Scientist: The target is flagellar protein FliT from Bacillaceae: MSSIQDLLLCNGDLLQMLRKGLPEDEKREAYLADINKLLDKRNTVLMNVDFSDGSVQQQKEQLIREDAEIRKLMADQQNTIKEDIKRLKAQRQKKRQYANPYQSLAQQDGIFYDKRK

The starting nanobody, numbered sequentially like the target, is: EVQLVESGGGVVQPGGSLRLSCAASGFTLIFNTMYWYRQAAGIERELIASIDNLGRTNYVDSVKGRFTISRDNSENTMYLQMNSLRAEDTGLYYCAARLGIPRFGGDTEYDYWGQGTLVTVSS

Predicted starting complex, target first:
Amino acid sequence: MSSIQDLLLCNGDLLQMLRKGLPEDEKREAYLADINKLLDKRNTVLMNVDFSDGSVQQQKEQLIREDAEIRKLMADQQNTIKEDIKRLKAQRQKKRQYANPYQSLAQQDGIFYDKRK
Amino acid sequence: EVQLVESGGGVVQPGGSLRLSCAASGFTLIFNTMYWYRQAAGIERELIASIDNLGRTNYVDSVKGRFTISRDNSENTMYLQMNSLRAEDTGLYYCAARLGIPRFGGDTEYDYWGQGTLVTVSS
């Protein structure tokens, strides 16, 4: 199985999930974790693909279009998550606290290492 | 190994031009967004330009119209053409690459940085 074919499969899996959109509430944490897992796999596959072969030009063009769609869908969903966090902060300041459905994203920020210190 | 190497820095008078290069090895640029950052003394590193895999560019306001980012995927190299240079453009210029598509909430884990090339604009 060629590495380009593996990359096409990764894009297909990502697009299938992303096109369904953000799930509600309790399912978001698992959804975001699953997307991130697929991205990790895709990025590993991407590093191993040989793009120097001119005979796969149509596959390259498909991968470029799919890459752009994945990025757009993720950016849209990131904006939605940002707006949801903003609403939760406003609700918490008024009178109540609700469980933060994005706690796993905040925890992932806590895993970040700054290599430039 | 993944490596980014900047070149083309130097000393130039105000109003002058420089062209910076960022050569990549150990990975292909074809699917990556590439970035130029600069750092003046005592200031945090700032993003100044980016170019994505479709050739779409973004610039901060302070360099729009003066700087042009471009890429040559066949040479695995990114460029920054800097025209109408000003004293405030003085600094260390870095190229950066993001491998693949960044995770939700985890952008910096995939960035690679060059060592920087110095640009000095002095009158």

Colleague: All structures and binding changes here are computational predictions, unconfirmed by measurement.

Scientist: What do the binder swaps T33Q, N53Y, F104M and G105H do together?

Colleague: Predicted binding is much weaker, so the starting design stays. There, N53 in CDR2 hydrogen-bonds to target D67, and F104 in CDR3 nestles among target L32, I35, M74, Q77 and Q78. The variant cannot be placed reliably, and no single swap can be blamed.

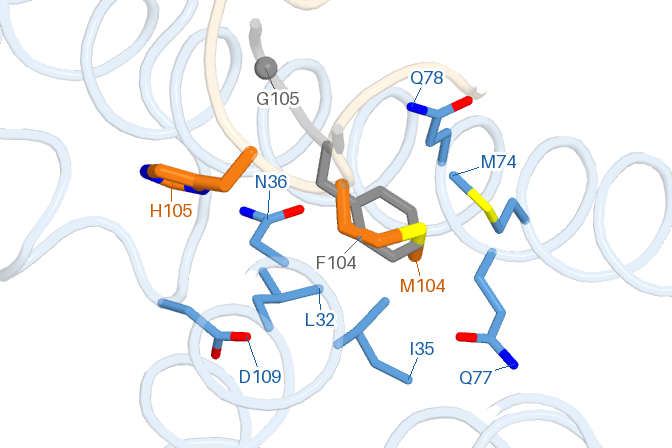
F104M and G105H, with old side chains gray, new ones orange, and target residues, including L32 and M74, blue. Only one of the repeated predictions is pictured each time, with dashes for its possible hydrogen bonds; the discussion ignores those that don't recur across predictions.

Scientist: What about T28S and F31L in CDR1?

Colleague: The pair outperforms the start in silico and becomes the current lead. S28 still touches target F51. L31 keeps phenylalanine's hydrophobic partners, target L46, F51, L63 and I64, and adds a backbone hydrogen bond to R71. Leucine may fit this patch more comfortably.

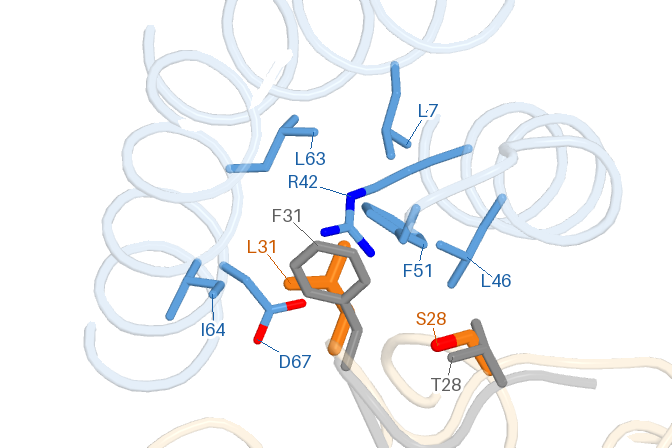
F31L and T28S with target L46, F51, L63 and I64.

Scientist: And adding I30F, N32Q, N53S and D107G?

Colleague: The predicted effect is positive, and all four carry forward. The larger F30 reaches target K60 and L63 besides F51 and I64, although binder L31 leaves F51. S53 hydrogen-bonds to target R71 as well as D67. Either gain could matter, whereas Q32 only grazes the target and position 107 makes no lasting contact.

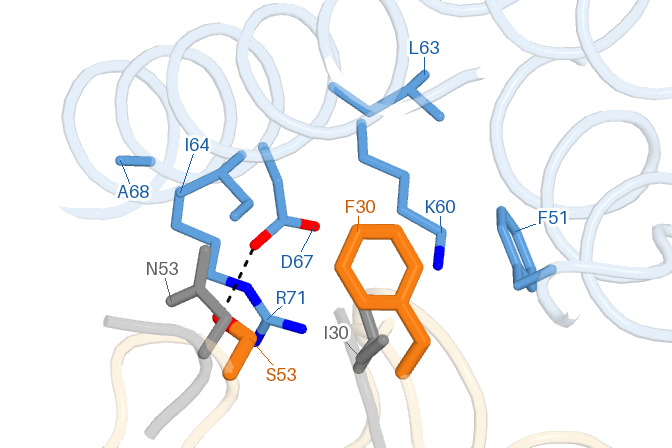
I30F and N53S with target F51, K60, D67 and R71.

Scientist: How do I101D and F104L in CDR3 fare?

Colleague: By the model, this design is far less likely to bind, and it is dropped. I101 normally sits against target L39, R42, I70, R71 and M74. Burying a charge there is probably costly, and leucine may underfill F104's site, but there is no dependable pose to check.

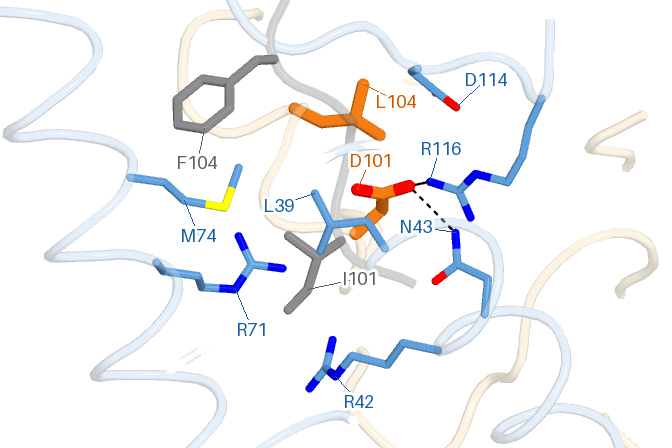
I101D and F104L with target L39, R42, R71 and M74.

Scientist: What follows from T33D in CDR1 and L99V in CDR3?

Colleague: Predicted binding is stronger, making this the current lead. Threonine only brushes target R71, while the negative D33 forms a salt bridge with it, a plausible source of the gain. V99 keeps leucine's contact with target M47. Binder Y112 now also meets M47, and binder I101 reaches target D67.

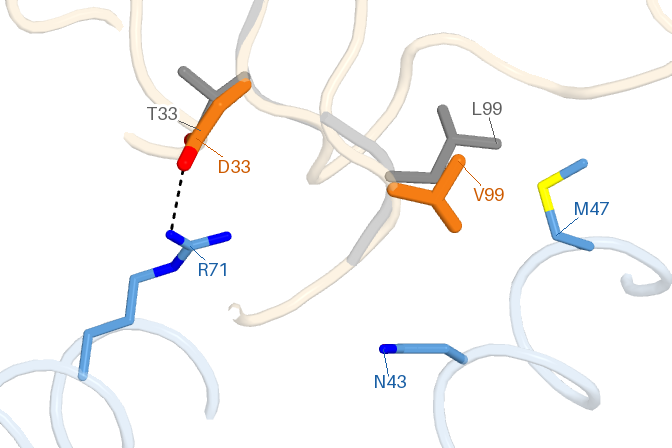
L99V and T33D with target N43, M47 and R71.

Scientist: Suppose CDR3 takes V99P and F104I?

Colleague: That underperforms in silico, so neither stays. P99 loses target M47 and merely skims N43. I104 keeps the backbone hydrogen bond to target N36 but loses I35 and Q77, suggesting that it covers this site less fully than an aromatic ring.

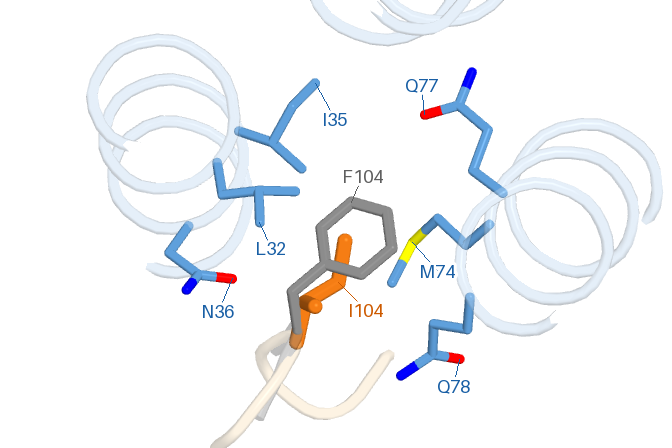
F104I with target I35, N36 and Q77.

Scientist: What happens with L31F and D33S in CDR1?

Colleague: The predicted effect is strongly negative, and the current lead stands. F31 gains target L46 and F51, but neutral S33 cannot keep the salt bridge to R71. The binder also shifts, breaking its S53 hydrogen bond to target D67. Extra packing apparently fails to offset these losses.

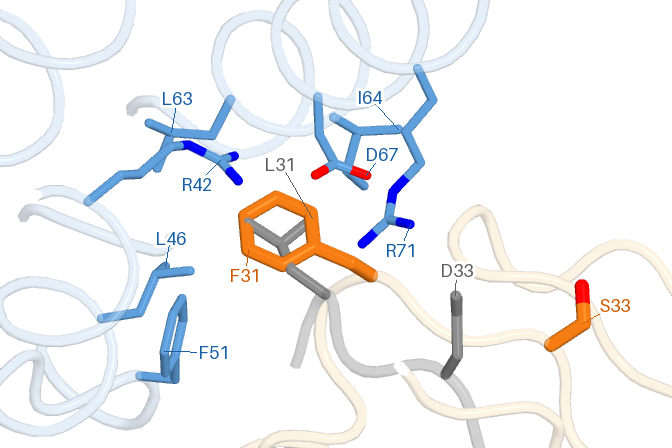
L31F and D33S with target L46, F51, D67 and R71.

Scientist: And L31N, paired with L54F in CDR2?

Colleague: Predicted binding is much weaker, so both are discarded. Position 54 touches target A68 either way. Polar N31 loses target L63 and I64, despite making a backbone hydrogen bond to R71, which points to lost hydrophobic packing as the likelier cause.

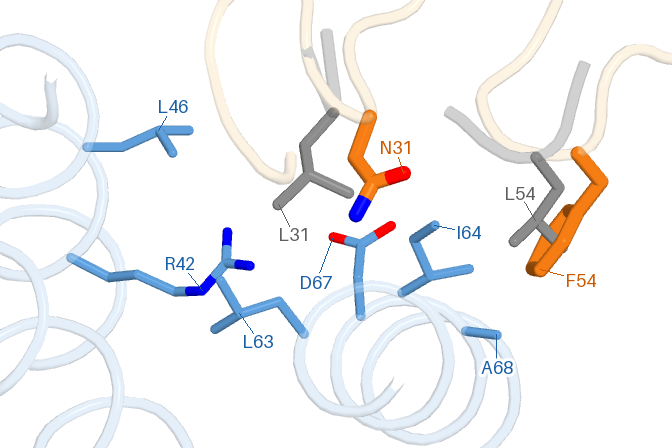
L31N and L54F with target L63, I64 and A68.

Scientist: This step combines L31Y, S53Y, L54V and I101L. How does it compare?

Colleague: It badly underperforms the current lead in silico and is set aside. The binder repositions, with Y31 hydrogen-bonding to target N11, and Y53 and V54 resting on target I64. Position 53's hydrogen bonds and D33's salt bridge vanish, while L101 retains only target L39. The damage is too widespread to assign to one swap.

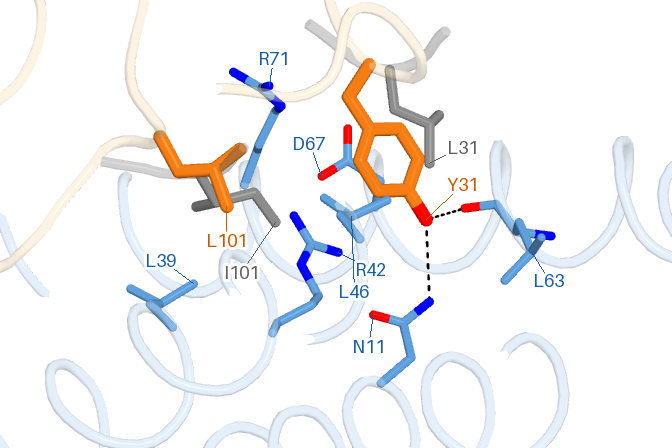
L31Y and I101L with target N11, L39, D67 and R71.

Scientist: What if I101L comes with just D33I?

Colleague: Binding is less likely, by the model, so the current lead holds. I33 touches target R71 but cannot pair with its charge. L101 loses target D67, I70 and M74. Since leucine and isoleucine are equal in size, branching may matter here.

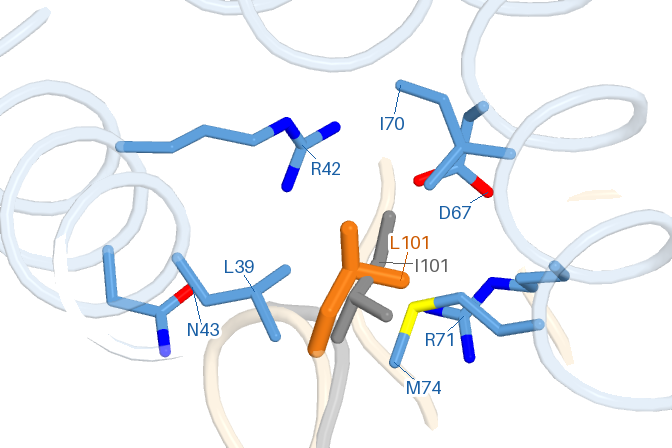
I101L with target D67, I70, R71 and M74.

Scientist: How about two glutamines in CDR3, I101Q and F104Q?

Colleague: Predicted binding is far weaker, and neither is kept. Q101 loses packing against target L39, R42, D67 and I70. Q104 gains a hydrogen bond to the backbone of target M74 but gives up I35, Q77 and Q78. Polar amides seem poor substitutes for hydrophobic bulk here.

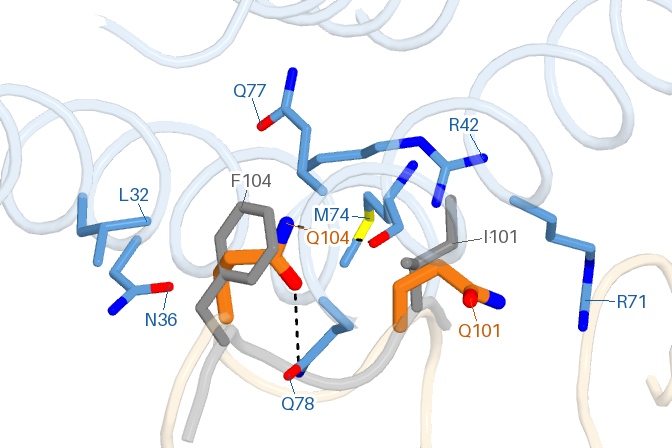
F104Q and I101Q with target L32, R42, M74 and Q78.

Scientist: What comes of Q32M, D33S, S53D and F104P?

Colleague: A large negative effect is predicted, leaving the current lead unchanged. M32 settles against target L46. The salt bridge to target R71 passes from binder position 33 to D53, but that puts a negative charge beside target D67, probably causing repulsion. P104 keeps only target Q78 and, lacking a backbone NH, may also disturb local hydrogen bonding.

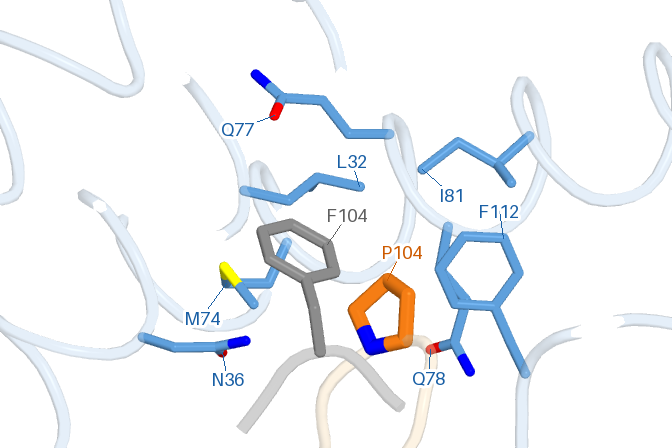
F104P with target L32, N36, M74 and Q78.

Scientist: And larger CDR3 side chains, V99R and I101Y?

Colleague: They underperform in silico and are dropped. R99 touches target N43 as well as M47, while Y101 reaches target L14 and hydrogen-bonds to R42 and D67. However, the binder shifts, bringing its R56 near the equally positive target R71 and breaking the backbone bond from binder G100 to R71. That rearrangement may outweigh the gains.

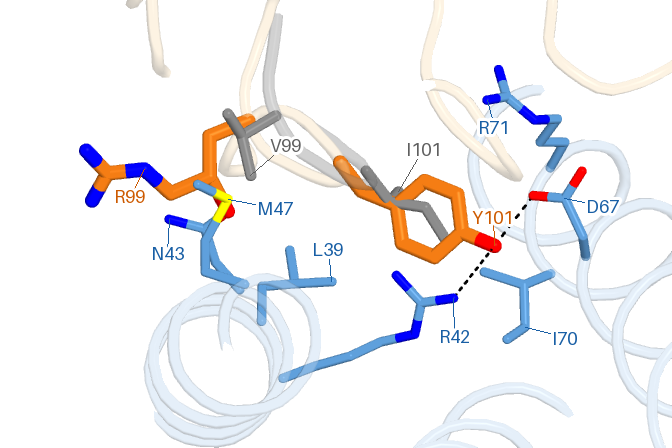
I101Y and V99R with target R42, N43, M47 and D67.

Scientist: What do R98A and Y110K in CDR3 do?

Colleague: Predicted binding is stronger, and both join the current lead. Neither position touches the target consistently, before or after. Binder V99 gains a backbone hydrogen bond to target N43, so the loop may settle differently, but direct contacts do not explain the result.

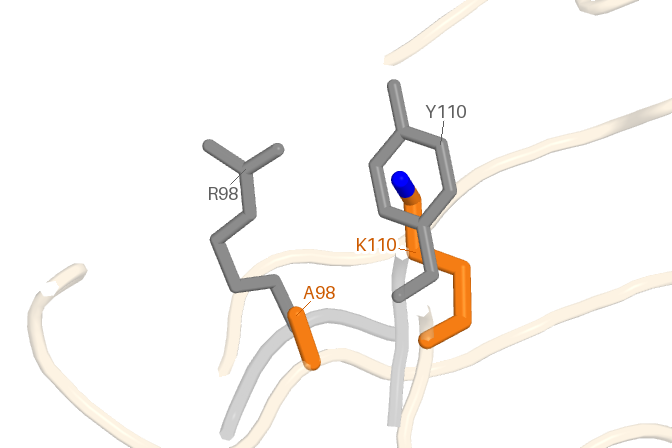
Y110K and R98A, with no target residue near enough to draw.

Scientist: What about L31H, D33Y, I101D and R103K?

Colleague: The model makes this design far less likely to bind, so it is rejected. No reliable pose emerges. Binder L31 and I101 become polar, and D33 loses its charge, any of which could hurt. R103 normally forms a salt bridge with target D40; whether lysine could substitute remains open.

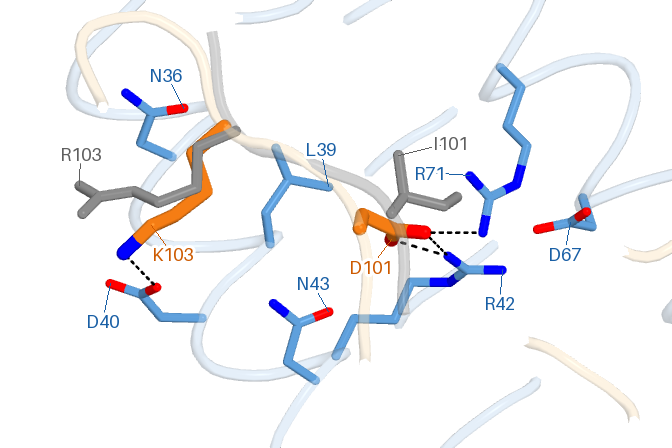
I101D and R103K with target L39, D40, R42 and R71.

Scientist: How does a step with S53Q and G100L go?

Colleague: It underperforms heavily in silico and is not retained. Q53 bonds to target D67 but no longer R71. In CDR3, L100 presses on target N43 and M47, where glycine only skirts the surface. Binder F27 loses target M47, and binder L31 and Q32 lose L46, so the added bulk may displace CDR1.

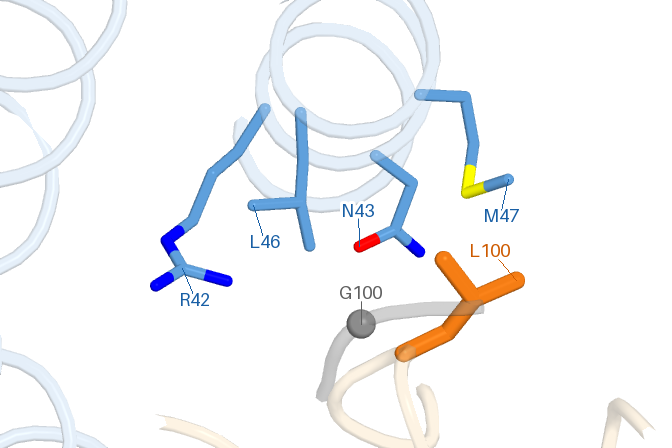
G100L with target R42, N43, L46 and M47.

Scientist: And F27D with F30L in CDR1?

Colleague: The predicted effect is negative, so both phenylalanines stay. D27 trades packing on target M47 for a probably repulsive position near target D50. The smaller L30 keeps target F51, K60 and I64 but loses L63.

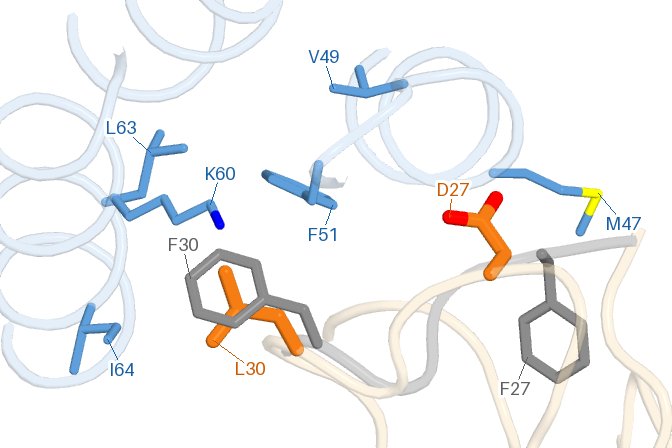
F30L and F27D with target M47, F51, L63 and I64.

Scientist: Which design comes out best overall?

Colleague: The one carrying T28S, I30F, F31L, N32Q, T33D, N53S, R98A, L99V, D107G and Y110K. Its predicted binding is much stronger than the start's, and its interface is modelled with confidence: EVQLVESGGGVVQPGGSLRLSCAASGFSLFLQDMYWYRQAAGIERELIASIDSLGRTNYVDSVKGRFTISRDNSENTMYLQMNSLRAEDTGLYYCAAAVGIPRFGGGTEKDYWGQGTLVTVSS

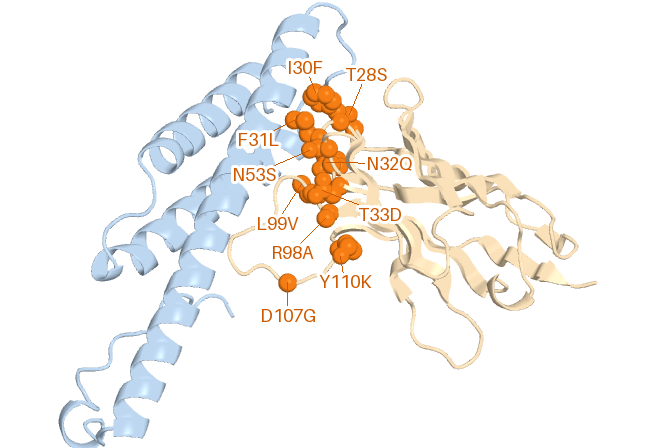
The final complex, with the target pale blue, the binder pale orange and side chains that differ from the start as orange spheres.

Scientist: So what does FliT want from a binder?

Colleague: The predictions favor hydrophobic packing from two loops. In CDR3, branched I101 fits among target L39, I70 and M74, and aromatic F104 covers target L32, I35 and M74. In CDR1, F27, F30 and L31 cover target L46, M47, F51, L63 and I64.

They also favor matched polar partners: acidic D33 for target R71, small S53 for target D67 and R71, and basic R103 for target D40. Compact V99 and G100 appear to suit the surface around target N43.

Because the swaps come in groups, individual preferences are inferences. Still, the predictions argue against polar residues at binder positions 31 and 101, reshaping I101, shrinking F104, adding bulk at 53 or 100, and placing acids beside target D50 or D67.